# Side-chain swaps in an antibody Fv against Cas2

The target was the CRISPR-associated endonuclease Cas2 from Selenomonas.

Target sequence: MKFLIGYDIAGNRARSRVAKYLEGKAYRIQYSVFLFDGTEREAQEIRAALLALTEAEEGRALFMAPMCEACSARIWKVGKMKEEAEVFIVA

Starting Fv, numbered sequentially along each chain: VH: QVQLVQSGAEVKKPGASVKVSCKASGYNFNDHVLHWVRQAPGQRPEWMGWIYPVNGVTKYSQKFQDRVNLTRDTSASTVFMELINLRFEDTAIYYCIRLYGGMPWGQGTLVTVSS VL: EIVLTQSPLSLPVTLGQPASISCRSSQDLDDDDGDSDLNWFQQRPGQSPRRLIYKASNRASGVPDRFSGSGSGTDFTLRISRVEAEDIGVYYCMQNVDMSYTFGQGTRLEIK

Predicted structure:
């Protein structure tokens, strides 16, 4: 199952830590947007870890959106992504 | 308005286990993990682990990972810390904590391990 | 694994005077951007601790402006510009690098 992950974090340290954590687990499609392909349990672990990594950040914004395969195939994009996810190479 | 209210003091024998509760209120449970820290008399505080109560995901310190179990009851807005195979050096005040802003820790739960 | 060493361990002060507490880390707490994962906590007598400072220099919400934090790398300082009676207690530094959490030994602030 695929999950779209995004964040808006003002602190450079916390933002870098989130990016480093996600780079080992997911495709980075923009500076603060990742696509994770894995299990619901793994997604729940990522969610909790993101909360812990950013717990000192006032005004942080985080989201994770599950996407079905059909929805993932319909993602609209323009330009070159930082990493190409499998969902973008369907054809 | 934020409150972390812990269960009462406990006296246990070596080799036993203890389960301390922490009821959280006054904030959005979805937005924070909760930590457990202990402080033995005259000692520095020690971090034991955290739990995200919404989904039950945990992370433990390496020192405690074999003896601590963090759980929750989401319907009661309560988290639990269970420490097994108690030793005399486990005598401490155990705190649940939300590490956001300047909010104080929970009131603490004294666990005394005595023969 | 990261050891924090506080100095002094006991700090007698006069009301209205400044106070300074040091915390030294066994490892660099900075990232490449200069931010530090260093916090300061206050524990008043008979109370649980509360956070004063996060990321080395940011005051937590509700903390009086007489408290300030500074430092980077391995050396950090908590300052109280004018000590008040309610400031008596024990102060701890804590690091939270990579979800690893360790505390200093504490500094007892007391009135001369």
């Amino acid at each position: 199952m695929k999950f779209l992950i995004g964040y808006d974090i003002a602190g450079n340290r916390a933002r870098s830590r989130v990016a480093k954590y996600l780079e080992g687990k997911a495709y980075r499609i923009q500076y603060s947007v990742f696509l994770f392909d894995g299990t619901e349990r793994e997604a729940q672990e990522i969610r909790a870890a993101l909360l812990a990594l950013t717990e000192a950040e006032e005004g942080r914004a985080l989201f994770m959106a599950p996407m079905c395969e059909a929805c993932s195939a319909r993602i609209w994009k323009v330009g070159k992504m930082k990493e190409e996810a499998e969902v973008f190479i369907v054809a | 308005q934020v409150q972390l209210v812990q269960s009462g003091a406990e006296v246990k024998k070596p080799g036993a286990s203890v389960k301390v509760s922490c009821k959280a209120s006054g904030y959005n449970f979805n937005d924070h993990v909760l930590h457990w820290v202990r402080q033995a008399p005259g000692q520095r505080p020690e971090w034991m682990g955290w739990i995200y109560p919404v989904n039950g995901v945990t992370k433990y310190s390496q020192k405690f990972q074999d003896r601590v179990n963090l759980t929750r009851d989401t319907s009661a807005s309560t988290v639990f810390m269970e420490l097994i195979n108690l030793r005399f050096e486990d005598t401490a005040i155990y705190y649940c904590i939300r590490l956001y802003g300047g909010m104080p820790w929970g009131q603490g739960t004294l666990v005394t391990v005595s023969s | 694994e990261i050891v924090l060493t506080q100095s002094p361990l006991s700090l007698p002060v006069t009301l209205g005077q400044p106070a300074s507490i040091s915390c030294r880390s066994s490892q660099d707490l900075d990232d490449d951007d200069g931010d530090s994962d260093l916090n300061w906590f206050q524990q008043r007598p008979g109370q649980s601790p509360r956070r004063l400072i996060y990321k080395a220099s940011n005051r937590a919400s509700g903390v009086p402006d007489r408290f300030s934090g500074s430092g980077s790398g391995t050396d950090f300082t908590l300052r109280i510009s004018r000590v008040e009676a309610e400031d008596i207690g024990v102060y701890y530094c804590m690091q939270n690098v990579d979800m690893s959490y360790t505390f200093g030994q504490g500094t007892r602030l007391e009135i001369k």

All structures and outcomes below were computed from predicted models of the binding interface, and none was measured.

## Round 1: Leu99Gly and Tyr101Phe

Heavy-chain Leu99Gly in CDR-H3, made together with light-chain Tyr101Phe in CDR-L3, left predicted affinity about the same, and neither swap was kept. The leucine had rested against target Glu55 and the tyrosine had hydrogen-bonded to it, whereas their replacements hardly reached it. Heavy-chain His35 and Tyr100 gained packing against Glu55, and Tyr100 bonded to the backbone of target Gly59, which may have offset the losses.

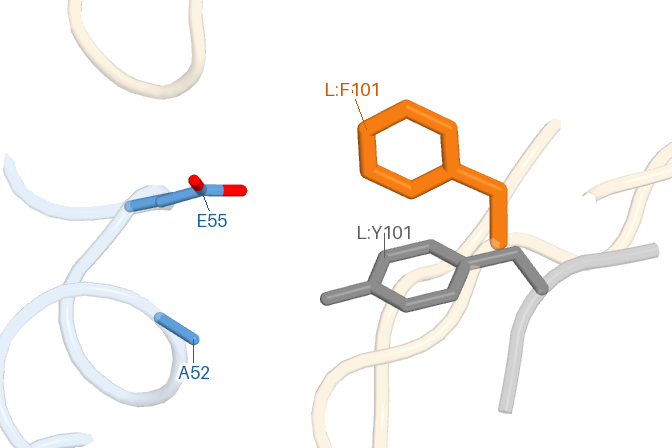
Light-chain Tyr101Phe near target Ala52 and Glu55, with the old side chain gray, the new one orange and target residues blue. Here and below, any dashes link polar atoms that lie close in one sampled model; the description keeps to bonds found in a majority of the models.

## Round 2: Asn30Phe

With heavy-chain Asn30Phe in CDR-H1, the design was predicted to bind far worse than the starting Fv, which remained the current lead. Asn30 had only grazed target Leu51, and the variant could not be placed reliably on the target. A bulky ring may have disturbed the loop, but so marginal a contact did not explain the size of the drop.

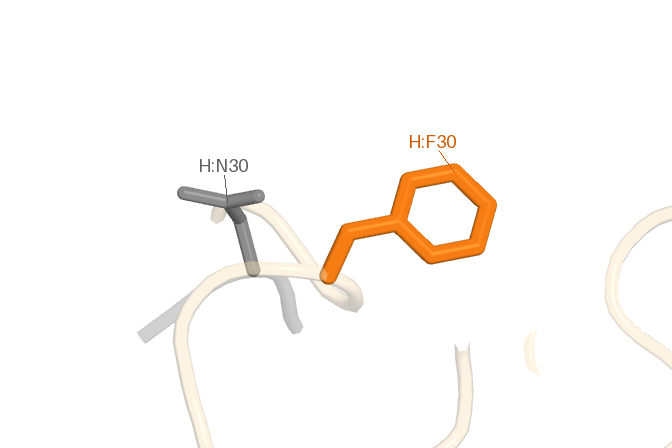
Heavy-chain Asn30Phe, with no target residue close enough to be drawn.

## Round 3: Trp50Met

Heavy-chain Trp50Met in CDR-H2 lowered predicted affinity and was dropped. The tryptophan had covered Ala48, Ala49 and Ala52 on a target helix, while methionine reached only Ala52. Heavy-chain Tyr52 also lost contact with target Arg47. Alanines leave a shallow nonpolar surface, which a broad ring probably covered better than a slender, flexible chain.

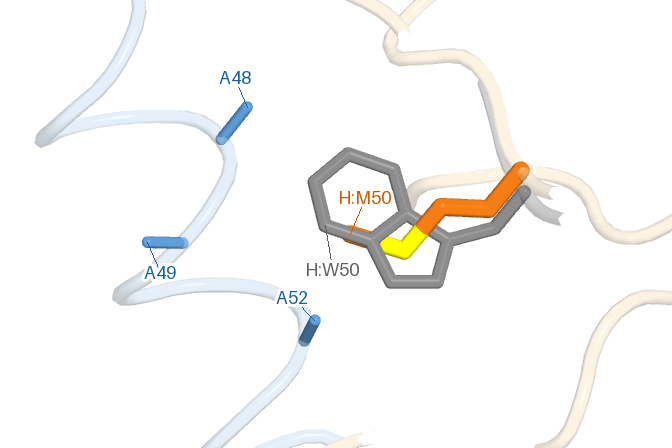
Heavy-chain Trp50Met beside target Ala48, Ala49 and Ala52.

## Round 4: Asp35Tyr

The light-chain swap Asp35Tyr in CDR-L1 was predicted to bind about as well as the current lead and was not adopted. Tyrosine still lay against target Arg13 but gave up the aspartate's hydrogen bond to that residue's backbone, and heavy-chain Tyr52 lost touch with target Arg47. Neither the bond nor the negative charge appeared essential here.

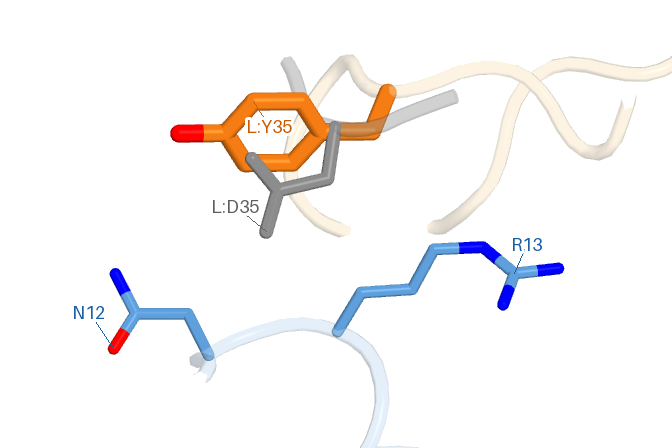
Light-chain Asp35Tyr with target Asn12 and Arg13.

## Round 5: Tyr52Phe

Heavy-chain Tyr52Phe in CDR-H2 was expected to give a far weaker binder and was discarded. The tyrosine had lain along target Arg47, Ala48 and Leu51, but with phenylalanine no trustworthy arrangement of the complex emerged. The swap removed only a hydroxyl, which had made no hydrogen bond to the target, so the contacts left this result unexplained.

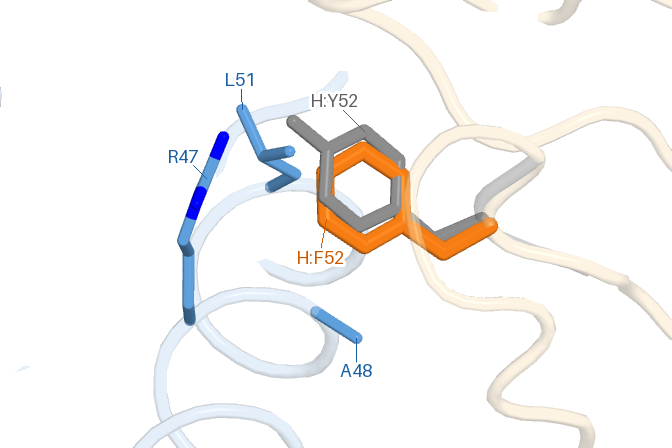
Heavy-chain Tyr52Phe beside target Arg47, Ala48 and Leu51.

## Round 6: His35Lys

Predicted affinity was much lower after heavy-chain His35Lys in CDR-H1, so the histidine stayed. It had hydrogen-bonded to target Glu55, whereas the lysine variant's position on the target was too uncertain to interpret. Although lysine can pair with glutamate, this site may have needed the compact shape and bonding geometry of histidine more than a positive charge.

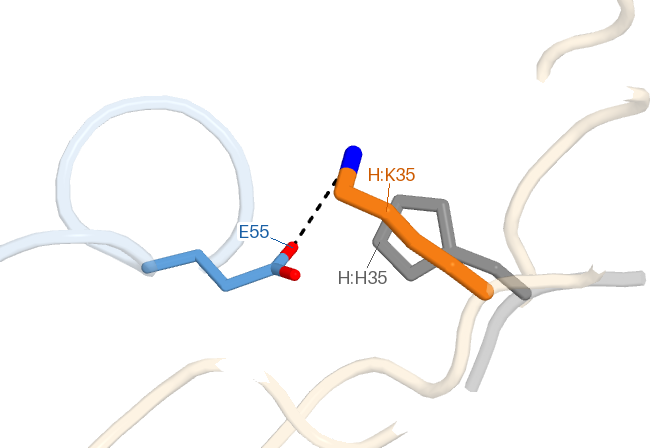
Heavy-chain His35Lys with target Glu55.

## Round 7: Val33Ile

Heavy-chain Val33Ile in CDR-H1 was predicted to bind better, and this design became the current lead. Like valine, isoleucine sat against target Ala52, and the only other change was that heavy-chain Tyr52 lost contact with target Arg47. The extra carbon may have filled the space beside the small alanine more snugly, although no new contact confirmed this.

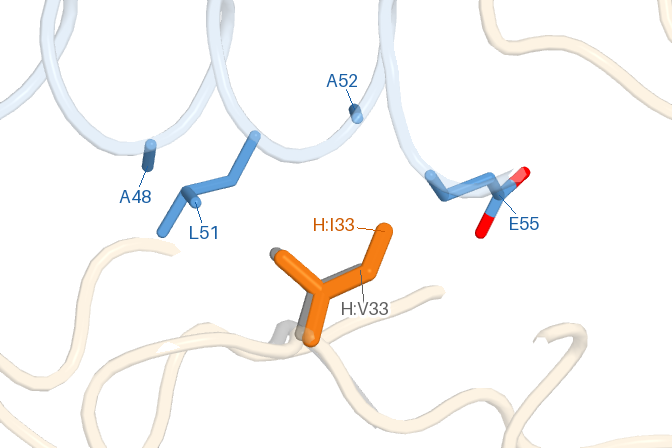
Heavy-chain Val33Ile among target Ala48, Leu51, Ala52 and Glu55.

## Round 8: Asp35Glu

Light-chain Asp35Glu in CDR-L1 made little difference to predicted affinity and was not carried forward. In the current lead, Asp35 only brushed target Arg13. The longer glutamate packed against that arginine and hydrogen-bonded to its backbone, while heavy-chain Tyr52 regained target Arg47. Together with round 4, this suggested that the backbone bond mattered little, whether gained or lost.

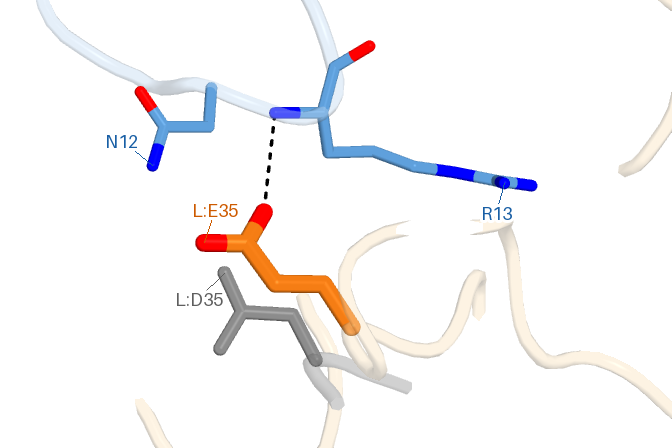
Light-chain Asp35Glu near target Asn12 and Arg13.

## Round 9: Asp37Glu

The design with light-chain Asp37Glu in CDR-L1 was expected to be a comparable binder, leaving the current lead in place. Aspartate had formed salt bridges with target Arg13 and Arg17, while glutamate engaged only Arg17. Light-chain Asp31 picked up a bridge to Arg13, and light-chain Asp33 traded contact with target Asn12 for a hydrogen bond to Ser16. Heavy-chain His32 also bonded to target Arg60. The loop's several acids seemed able to cover for one another.

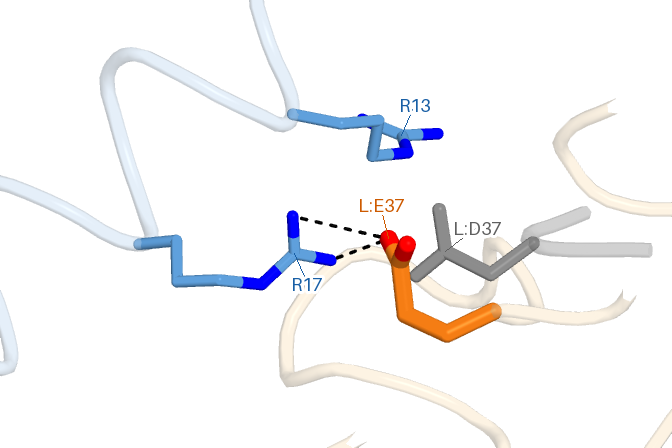
Light-chain Asp37Glu with target Arg13 and Arg17.

## Round 10: Tyr52Ile and Asp37Ser

Combining heavy-chain Tyr52Ile in CDR-H2 with light-chain Asp37Ser in CDR-L1 raised predicted affinity, and both swaps entered the current lead. Isoleucine kept target Ala48 but not Leu51, and serine gave up the salt bridges to target Arg13 and Arg17 without finding a stable partner.

The Fv also shifted on the target. Heavy-chain His32 bonded to target Arg60 in place of heavy-chain Asp31, and heavy-chain Ile33 and Val54 met target Glu55 and Ala48, respectively, while heavy-chain Trp50 left target Ala48 and Ala52. The smaller side chains may have allowed a better overall fit, but neither swap could be credited alone.

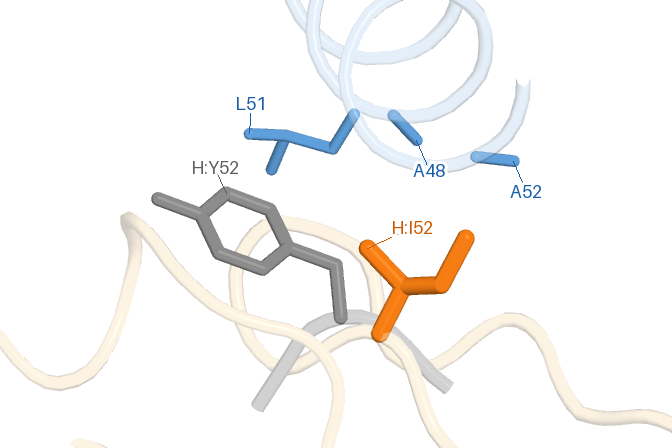
Heavy-chain Tyr52Ile beside target Ala48, Leu51 and Ala52.

## Round 11: Val54Met and Asp33Glu

Heavy-chain Val54Met in CDR-H2 and light-chain Asp33Glu in CDR-L1 were together predicted to bind worse, and both were dropped. Methionine extended the valine's contact with target Ala48 to Gln44 and Arg47. Aspartate had hydrogen-bonded to the side chain of target Asn12 and the backbones of Asn12 and Arg13, whereas glutamate merely rested against Asn12. Losing that network may have outweighed the added packing and a new bond from the light-chain Asp30 backbone to target Arg13, though the swaps were not tested separately.

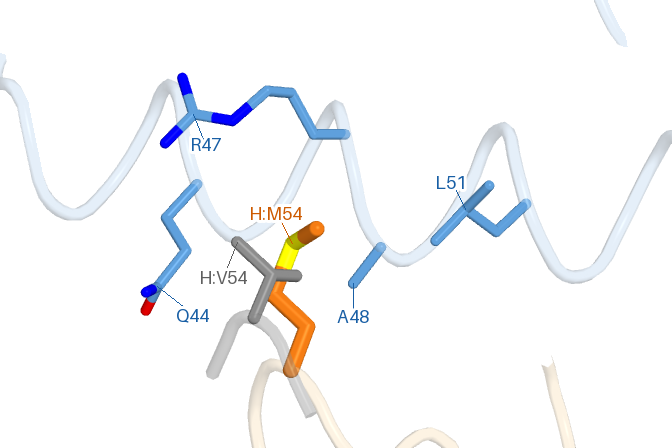
Heavy-chain Val54Met with target Gln44, Arg47, Ala48 and Leu51.

## Round 12: Asp31Trp and Lys55Arg

The light-chain swaps Asp31Trp in CDR-L1 and Lys55Arg in CDR-L2 were expected to make a much weaker binder and were rejected. Tryptophan spread beyond target Arg13 to Asn12 and Ser16, and arginine kept the salt bridge to target Glu57 while reaching Gly11. However, light-chain Asp33 lost its packing and backbone bond with target Asn12, and the heavy-chain Gly101 backbone lost its bond to target Glu58. Added bulk at either site may have displaced these well-positioned neighbors.

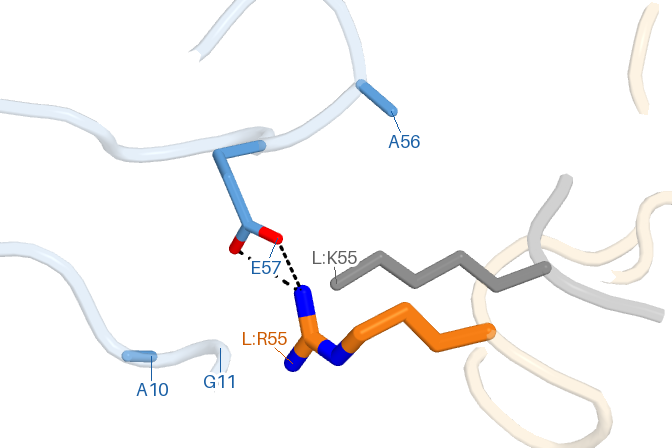
Light-chain Lys55Arg among target Ala10, Gly11, Ala56 and Glu57.

## Round 13: Ala60Asp

After light-chain Ala60Asp in CDR-L2, predicted affinity was higher, and the swap joined the current lead. Neither residue made lasting contact with the target. Elsewhere, the heavy-chain Asp31 backbone regained its bond to target Arg60, light-chain Asp33 reached target Gly11, and heavy-chain Ile33 moved from target Glu55 to Leu51. Heavy-chain Tyr100 also left Glu55. The benefit was presumably indirect, and the contacts did not reveal its cause.

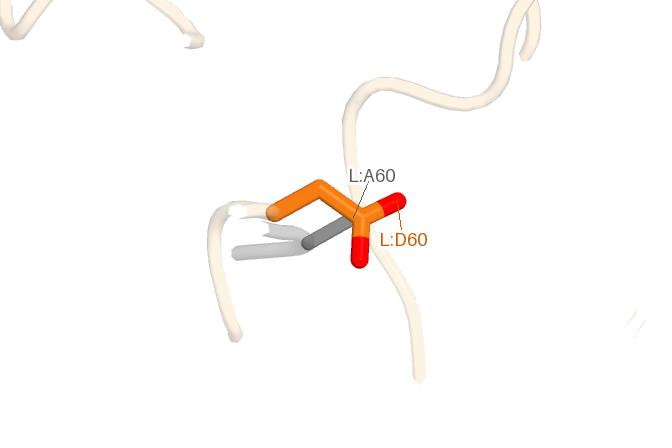
Light-chain Ala60Asp, with no target residue near enough to be shown.

## Round 14: Val57Arg and Tyr101Arg

Pairing heavy-chain Val57Arg in CDR-H2 with light-chain Tyr101Arg in CDR-L3 left predicted affinity essentially unchanged, and neither was retained. Heavy-chain position 57 had no consistent partner before or after. Light-chain Arg101 replaced the hydrogen bond to target Glu55 with a salt bridge, and light-chain Asp98 gained one with target Arg17. Packing around Glu55 was rearranged, and heavy-chain Asp31 lost its bond to target Arg60. The cost of stripping water from charged groups may have cancelled the value of the new bridges.

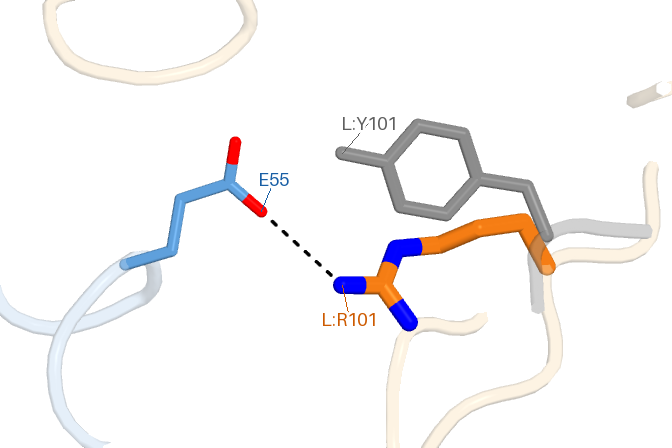
Light-chain Tyr101Arg with target Glu55.

## Round 15: Tyr54Val

Light-chain Tyr54Val, a framework swap, was predicted to bind far worse and was discarded. The tyrosine had pressed against target Glu58, while valine made no sustained contact. Heavy-chain Ile33 and Tyr100 returned to target Glu55, but Ile33 lost target Leu51 and light-chain Asp33 lost target Gly11. The ring probably supported the Glu58 loop across a gap that valine was too short to span.

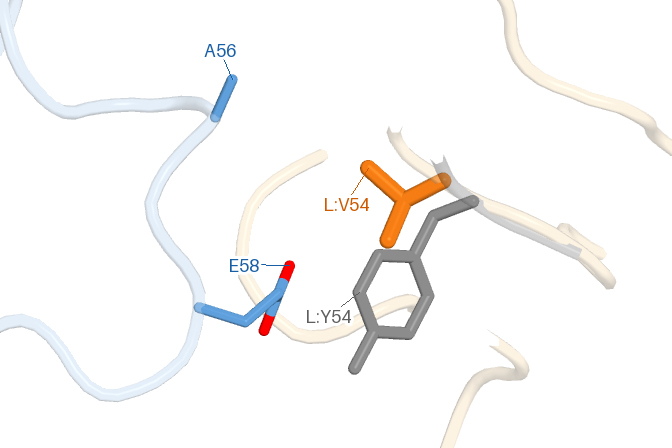
Light-chain Tyr54Val near target Ala56 and Glu58.

## Round 16: Ile52Pro

Heavy-chain Ile52Pro in CDR-H2 gave lower predicted affinity, so isoleucine was retained. Proline still touched target Ala48, and the contact changes lay elsewhere. Heavy-chain Trp50 regained target Ala52 and light-chain Asp98 paired with target Arg17, but light-chain Asp33 lost its bond to the target Arg13 backbone and light-chain Met99 left target Glu55. Proline's constrained backbone may have altered how the Fv was seated.

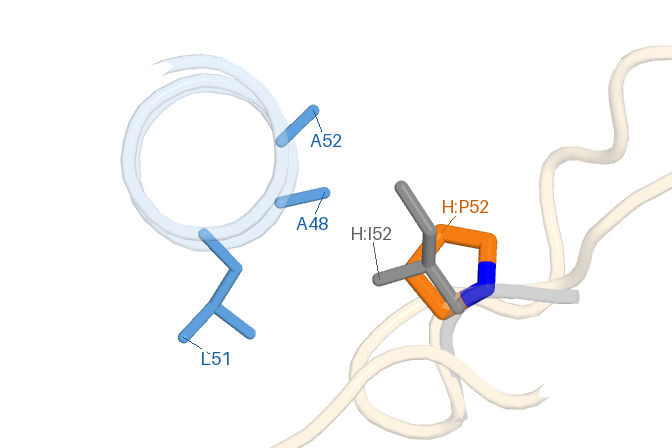
Heavy-chain Ile52Pro beside target Ala48, Leu51 and Ala52.

## Final design

The best design was the lead from round 13, carrying heavy-chain Val33Ile and Tyr52Ile with light-chain Asp37Ser and Ala60Asp. It was expected to be a far stronger binder than the starting Fv, and its interface was modelled with confidence.

Final sequence: VH: QVQLVQSGAEVKKPGASVKVSCKASGYNFNDHILHWVRQAPGQRPEWMGWIIPVNGVTKYSQKFQDRVNLTRDTSASTVFMELINLRFEDTAIYYCIRLYGGMPWGQGTLVTVSS VL: EIVLTQSPLSLPVTLGQPASISCRSSQDLDDDDGDSSLNWFQQRPGQSPRRLIYKASNRDSGVPDRFSGSGSGTDFTLRISRVEAEDIGVYYCMQNVDMSYTFGQGTRLEIK

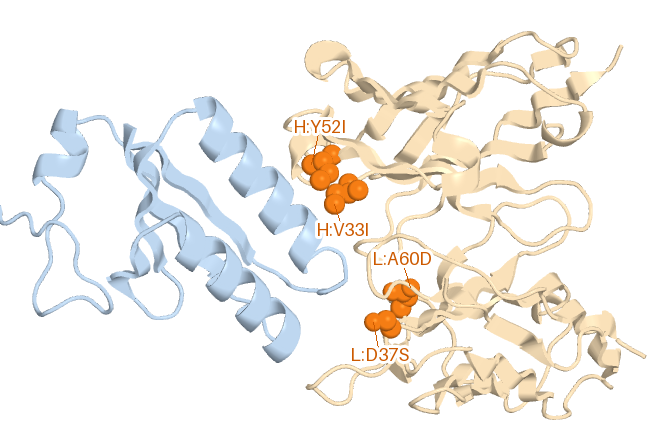
The whole final complex, with the target pale blue, the binder pale orange and side chains that differ from the start as orange spheres.

## What the predictions favored

Along the target helix bearing Ala48, Leu51 and Ala52, the predictions favored branched nonpolar side chains, supplied by heavy-chain Ile33, Ile52 and Val54. Target Glu55 was held by hydrogen bonds from heavy-chain His35 and light-chain Tyr101, of which the tyrosine appeared more replaceable.

The adjoining target loop suited a mix of positive charges and aromatic rings. Light-chain Lys55 and Arg51 paired with target Glu57 and Glu58, respectively, and light-chain Tyr54 and heavy-chain Tyr100 lay against Glu58. Heavy-chain His32 and the Asp31 backbone bonded to target Arg60. At target Asn12 and Arg13, the short light-chain Asp33 carried the hydrogen bonds, while light-chain positions 35 and 37 tolerated change.

The predictions argued against phenylalanine at heavy-chain 30, lysine at heavy-chain 35, methionine at heavy-chain 50, phenylalanine or proline at heavy-chain 52, and valine at light-chain 54. They also disfavored the paired swaps that enlarged light-chain Asp31 or Asp33. Overall, they favored close fit and preserved polar contacts over added bulk or extra salt bridges.